Designing an antibody against a SCO5918 family protein

A phenylalanine on a strand of the target, a SCO5918 family protein from Streptomycetaceae, lay against three side chains of the starting antibody Fv. Around it, the site offered exposed backbone and both acidic and basic residues. None of these binders was made or tested; all structures and binding effects are predictions.

Target sequence: MRCVIAGVAFDLTKDGVVAAMKGVKAEPATGVYVIVGRGHYPVKQVGEVVTGQDRRDFTATEVARAMTRLGFTVRDAAAEAAARELTPLEAASAMLGTPMSA

Starting binder: VH: QVQLVQSGAEVKKPGASVKVSCKASGYTFTGGLMHWVRQAPGQGLEWMGYIIPNHGITSYHQNFKDRVTMTRDTSISTAYMELSRLRSDDTAVYYCARLMRRYGGGNGLDIWGQGTTVTVSS VL: DIVMSQSPSSLSASVGDRVTITCKSSQSLYYEYRDKNLLAWYQQKPGKSPKLLIYWADSRESGVPDRFSGSGSGTDFTLTISSLQPEDFATYYCQQSYDYLTFGQGTKLEIK

Predicted structure:
Amino acid sequence: MRCVIAGVAFDLTKDGVVAAMKGVKAEPATGVYVIVGRGHYPVKQVGEVVTGQDRRDFTATEVARAMTRLGFTVRDAAAEAAARELTPLEAASAMLGTPMSA
Amino acid sequence: QVQLVQSGAEVKKPGASVKVSCKASGYTFTGGLMHWVRQAPGQGLEWMGYIIPNHGITSYHQNFKDRVTMTRDTSISTAYMELSRLRSDDTAVYYCARLMRRYGGGNGLDIWGQGTTVTVSS
Amino acid sequence: DIVMSQSPSSLSASVGDRVTITCKSSQSLYYEYRDKNLLAWYQQKPGKSPKLLIYWADSRESGVPDRFSGSGSGTDFTLTISSLQPEDFATYYCQQSYDYLTFGQGTKLEIK
């Protein structure tokens, strides 16, 4: 699949990305990340490893779009954390106007 | 000083193969991309493909896809281009050229090797 | 492949002249995610490797004199040399990086 990242056209495949990420230790995923095999890699890390470009020279959106088109699962750790902030029990407590904490 | 130094001129017969080397110095070889571009006598520039030295993934122009192999050896900071089944119209100067973006830097082919003349004649 | 057509193929000019070289692509080179046009200009003197002048259509590479400027967007691009110097007589190439890489056929700039 052809894609543009950091102003450069790349010919990427899912298997190629898997191979490129083999043996790469995942950085902490605090934002948008890609699931490659069993690893959860920040999308900027994947972009840097796969393209050889400095991560400041491309956007997370460029890489996320490319990874999604290749068939990888892309998630947002910050959005997932925000969605869990109010559990059903905590949300029910907020509706009743009283804390459920001890 | 950033530079790319290529192997010397080659004279080959039709049907043979040639392997050109490109040794990088003055920068982190595993960063960026290495492109290969050729120029036939009196002609323009023709892109052949690239290799990403970090992991060795390549992309080749369709005109060369079945005859070109690009490799690298990261232990000696060297990229290679091998062209097989040579014919007379493969006579050209072959260049390696770096694409390496730095934060706030350009994204063109900013450093070129000196070129390697390959002559294919019977 | 994106076809890159340069005009003129050759040009004769004198030291001090203003020169304009154009480059037209068969497809838009505009890349929305960076708001940039993926076009570069190179200078090549006889027997020498190409030298990068302009990237992103209008950004001058470090060490390139101010008399070189790039402009244009989409499919139409221009390299301008505002006042020719003796060292500027060379062949100039445009290059797109939107879909692989393709070079224009070149414009030879000769002394009049």

Binder residues carry H: for the heavy chain or L: for the light chain, and target residues have no prefix. Numbering is sequential along each chain and follows no antibody scheme.

If leucine were put in place of H:Gly31, tryptophan in place of H:Leu33 and glutamate in place of L:Asp99, binding would probably be severely compromised. H:Leu33 had rested against Phe10, and L:Asp99 had formed a salt bridge with Arg2. The variant had no reliable placement, so no single mutation could be blamed, and the starting binder remained the working design.

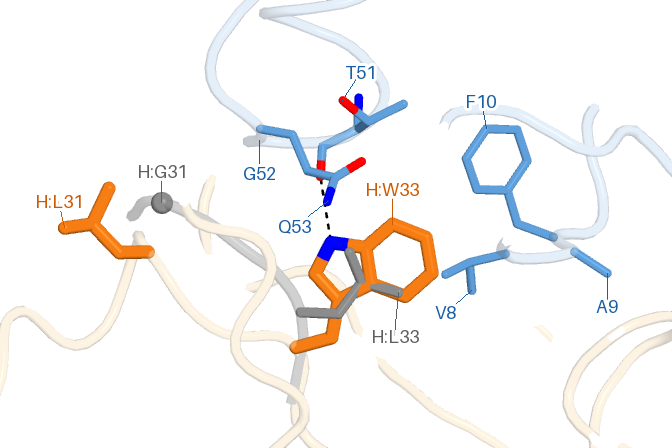
Tryptophan in place of H:Leu33 and leucine in place of H:Gly31 near Phe10 and Gly52, with old side chains gray, new ones orange and target residues blue. Only one of the repeated predictions is pictured each time, with dashes for its possible hydrogen bonds; some don't hold up in repeat predictions, and the text doesn't count them.

Predicted affinity with arginine in place of H:Tyr103, serine in place of L:Asp58 and histidine in place of L:Tyr100 turned out higher. In CDR-H3, the arginine lay against Arg56 as the tyrosine had, despite their like charges. L:His100 took over packing against Arg2 from L:Asp99, while L:Ser58 made no lasting contact. All three mutations were kept.

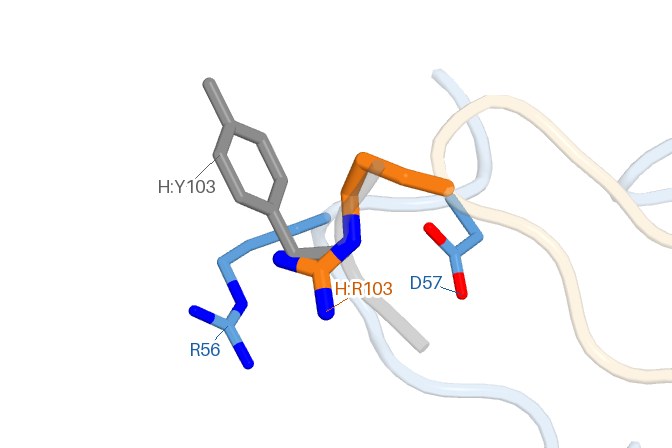
Arginine in place of H:Tyr103, near Arg56 and Asp57.

With tyrosine back in place of H:Arg103, the modelled complex seemed far more loosely bound. No dependable arrangement emerged. The arginine evidently mattered in this background, although its contact with Arg56 did not explain why, and it stayed.

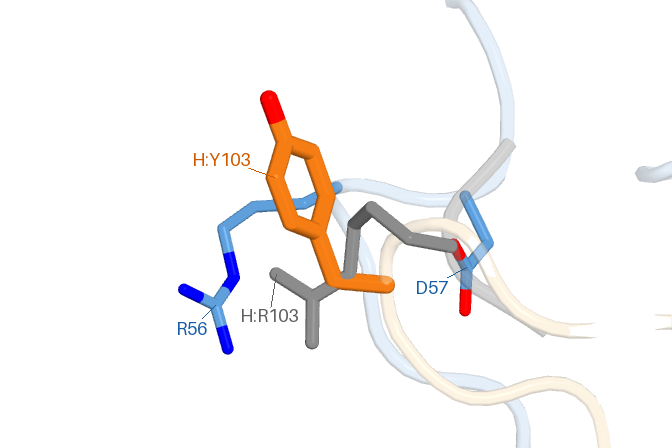
Tyrosine in place of H:Arg103, near Arg56 and Asp57.

Modelling suggested that, with tyrosines in place of H:Gly104 and H:Gly106 and tryptophan in place of L:Arg34, the binder lost much of its affinity. The glycine backbones had hydrogen-bonded to Asp57 and Ala6 respectively, and L:Arg34 to the Asp57 backbone. Three added aromatic groups may have crowded this region, but the variant's position was too uncertain to tell, and it was dropped.

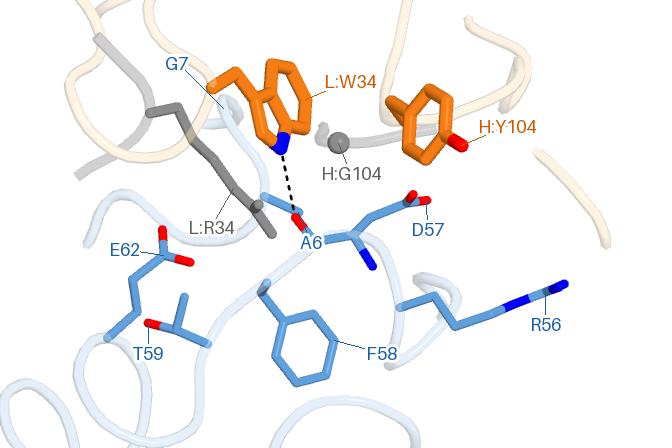
Tryptophan in place of L:Arg34 and tyrosine in place of H:Gly104, near Ala6 and Asp57.

If threonine were put in place of H:Arg101, binding would probably be about the same. Packing against Asp54 gave way to hydrogen bonds with Gln53 and Asp57, while H:Gly104 lost its bond to Asp57. Gains and losses perhaps cancelled, and the arginine remained.

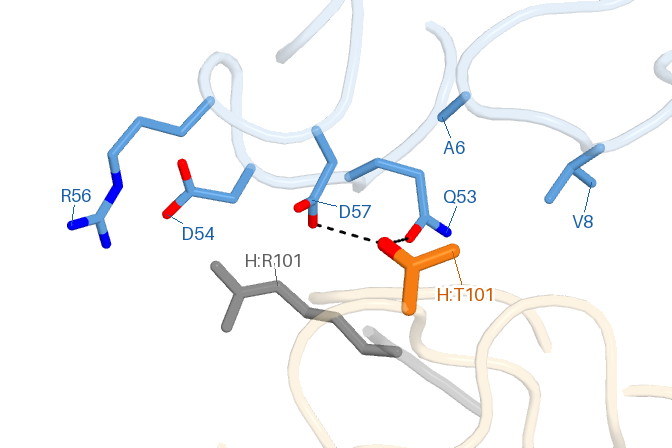
Threonine in place of H:Arg101, near Gln53, Asp54 and Asp57.

Computed affinity with tryptophan in place of H:Arg103, isoleucine in place of L:Arg34 and phenylalanine in place of L:His100 turned out much lower. Polar side chains that had met Arg56, Asp57 and Arg2 all became hydrophobic, plausibly a poor match for a charged surface. No trustworthy binding mode appeared, and the working design stood.

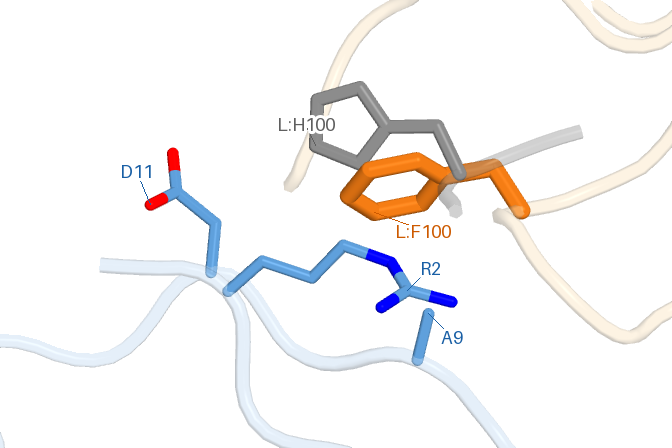
Phenylalanine in place of L:His100, near Arg2, Ala9 and Asp11.

With alanine in place of L:Tyr98, the predicted complex seemed more tightly bound. Both side chains only grazed Val4 and Ala9 from CDR-L3. The gains lay in CDR-L1, where L:Tyr31 added packing against Ala6 and a hydrogen bond to the Gly7 backbone, and L:Glu32 paired with Arg65. Removing the ring may have let that neighbouring loop settle, and the alanine was kept.

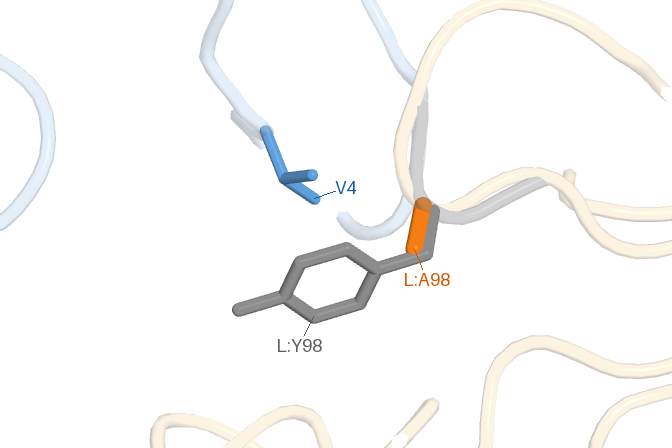
Alanine in place of L:Tyr98, near Val4.

Modelling suggested that, with tyrosine in place of L:His100, the binder lost affinity. Tyrosine still lay against Arg2 and added a hydrogen bond to Asp11, but histidine's hydrogen bond to Arg2 disappeared, as did the contact of H:Leu33 with Val8. Those losses apparently outweighed the gains, and histidine stayed.

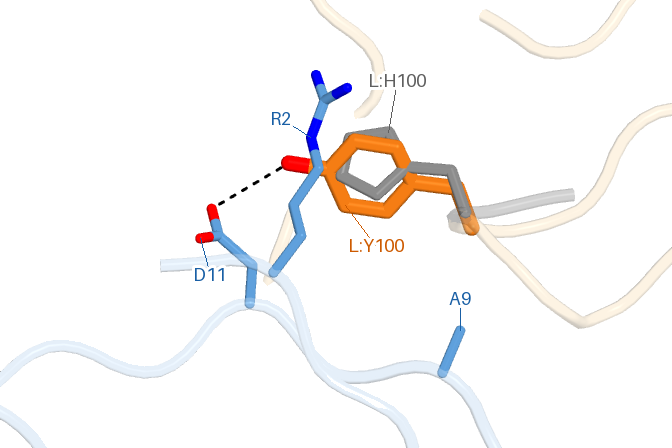
Tyrosine in place of L:His100, near Arg2 and Asp11.

If serine were put in place of H:Asn107, binding would probably be improved. Asparagine had only brushed Gly7, and serine made no stable contact. However, H:Arg103 gained salt bridges with Asp54 and Asp57, and H:Gly106 bonded backbone to backbone with Ala6. The smaller residue possibly helped CDR-H3 seat itself, and it joined the working design.

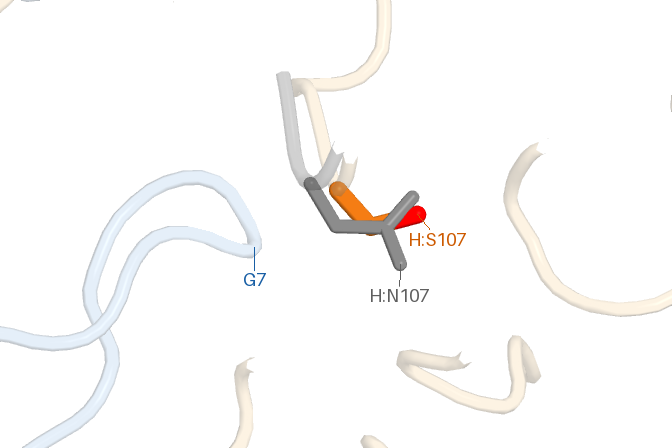
Serine in place of H:Asn107, near Gly7.

Expected affinity with tyrosine in place of H:Gly104 turned out lower. The backbone bond to Asp57 survived, but the ring added no contact and H:Arg103 lost both salt bridges. That loss, with nothing to compensate, may have been the cost, and the mutation was set aside.

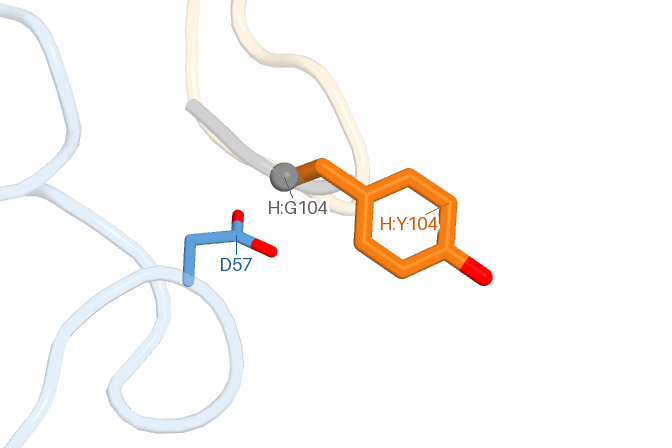
Tyrosine in place of H:Gly104, near Asp57.

With leucine in place of H:Pro53, the modelled complex seemed about as tightly bound. Neither residue engaged the target from this CDR-H2 position, although H:Gly32 lost its backbone bond to Gly52. The working design was unchanged.

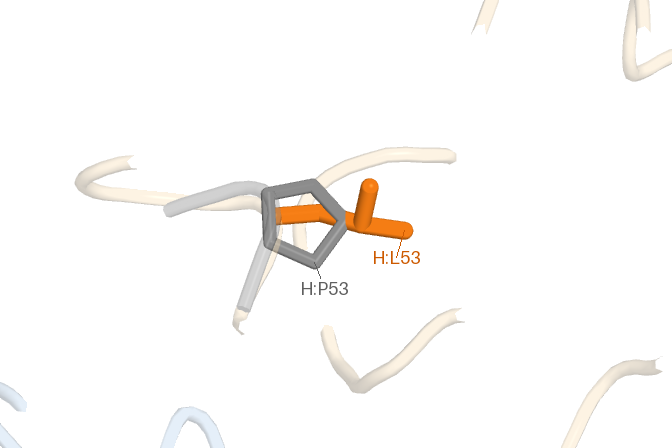
Leucine in place of H:Pro53, with no target residue near enough to show.

Modelling suggested that, with tyrosine in place of H:Arg103, valine in place of H:Gly106 and isoleucine in place of L:Leu38, the binder lost affinity. The salt bridges to Asp54 and Asp57 vanished along with the backbone bond to Ala6, and packing against Gly7 faded. Any of these could have contributed, and the variant was discarded.

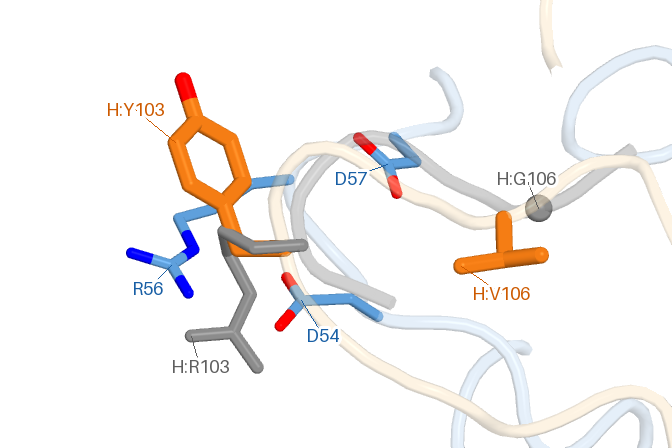
Tyrosine in place of H:Arg103 and valine in place of H:Gly106 near Asp54, Arg56 and Asp57, with the old binder overlaid on the new pose.

If tyrosine were put in place of H:Leu33, serine in place of L:Tyr31 and histidine in place of L:Tyr33, binding would probably be greatly compromised. H:Tyr33 still met Phe10 and added hydrogen bonds, but serine gave up contacts with Val4, Ala6, Gly7 and Glu62, and histidine lost the bond to Arg65. The shorter light-chain residues probably lacked reach, though several heavy-chain bonds to target backbone also broke. Nothing was carried forward.

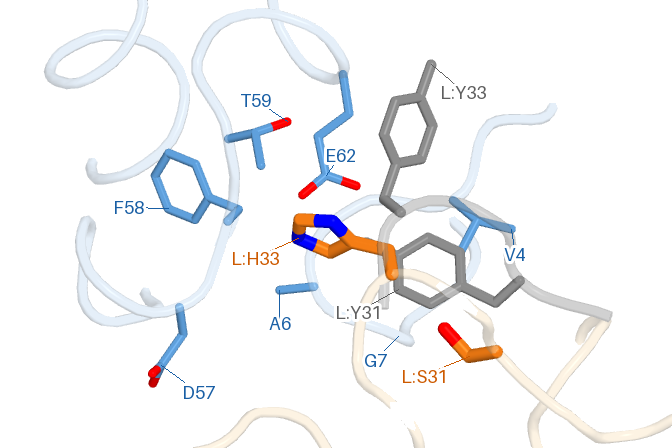
Histidine in place of L:Tyr33 and serine in place of L:Tyr31, near Val4, Ala6, Gly7 and Glu62.

Predicted affinity with proline in place of H:Met100, tyrosine in place of H:Gly104 and isoleucine in place of L:Leu101 turned out essentially unchanged. New salt bridges joined H:Arg101 to Glu48 and L:Arg34 to Asp57, while H:Arg103 lost its bridge to Asp54 and H:Gly106 its bond to Ala6. The trade appeared even, and the working design stood.

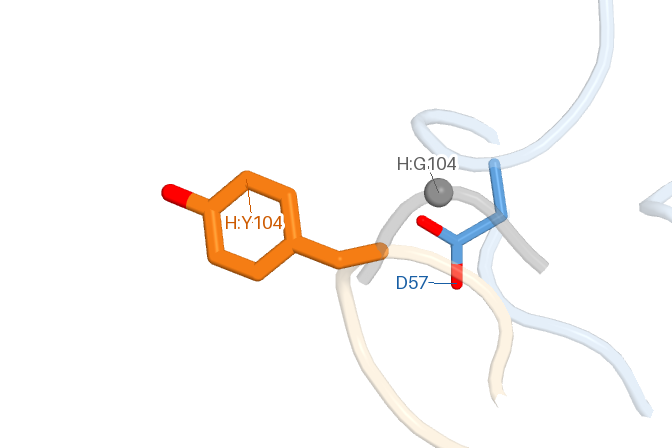
Tyrosine in place of H:Gly104, beside Asp57.

With leucine in place of H:Pro53, proline in place of H:Met100 and tyrosine in place of H:Gly104, the computed complex seemed more tightly bound. Neither leucine nor tyrosine held the target, but the H:Pro100 backbone bonded to Gln53. H:Arg101 gained a salt bridge with Glu48 and a backbone bond with Asp54, while H:Arg103 gave up its salt bridges and its closeness to the like-charged Arg56. Proline restricts backbone motion and may have favored a rearranged loop, but none of these mutations had brought a gain in earlier variants, so the credit went to the combination.

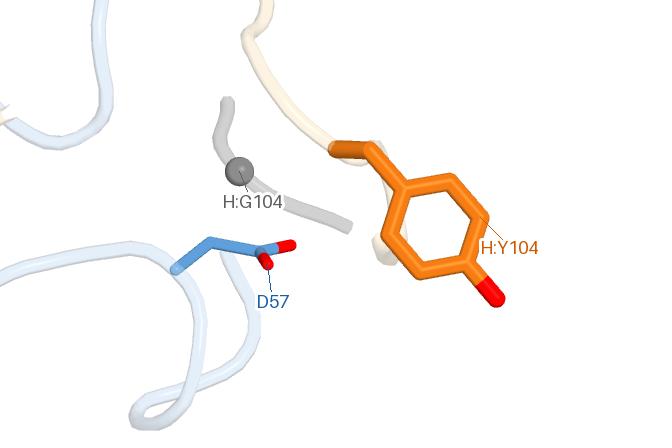
Tyrosine in place of H:Gly104, shown with Asp57.

That last variant was the best overall, with predicted binding far stronger than at the start. It carried H:Leu53, H:Pro100, H:Arg103, H:Tyr104, H:Ser107, L:Ser58, L:Ala98 and L:His100.

Final binder: VH: QVQLVQSGAEVKKPGASVKVSCKASGYTFTGGLMHWVRQAPGQGLEWMGYIILNHGITSYHQNFKDRVTMTRDTSISTAYMELSRLRSDDTAVYYCARLPRRRYGGSGLDIWGQGTTVTVSS VL: DIVMSQSPSSLSASVGDRVTITCKSSQSLYYEYRDKNLLAWYQQKPGKSPKLLIYWASSRESGVPDRFSGSGSGTDFTLTISSLQPEDFATYYCQQSADHLTFGQGTKLEIK

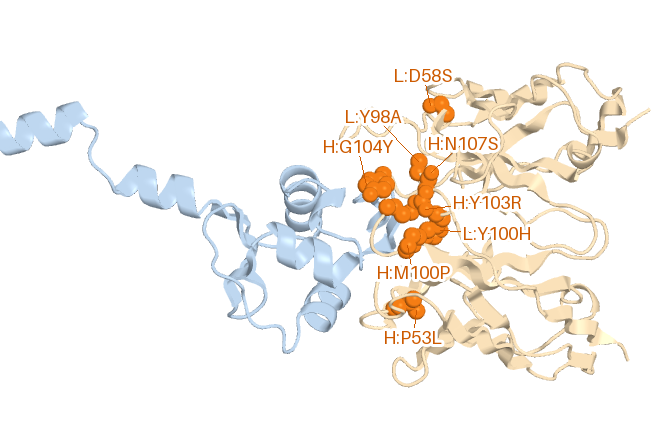
The whole final complex, with the target pale blue, the binder pale orange and side chains that differ from the start as orange spheres.

The predictions favored a binder with hydrophobic H:Leu33, H:Tyr50 and H:Ile52 around Phe10, and with H:Asn54 and H:His55 hydrogen-bonding to target backbone. They favored arginines at H:101 through H:103 facing Glu48, Asp54 and Asp57, although H:101 tolerated threonine in an earlier background. On the light chain, they favored tyrosines at L:31 and L:33 spanning Val4, Gly7, Glu62 and Arg65, acidic L:Glu32 and L:Asp99 opposite Arg65 and Arg2, and a hydrogen-bonding histidine at L:100. Small residues at L:98 and H:107 seemed to help indirectly. The predictions argued against aromatic residues at H:103, tyrosine at H:104 on its own, and combinations that enlarged H:Gly106 or H:Leu33, shortened the CDR-L1 tyrosines, or made the polar contacts hydrophobic.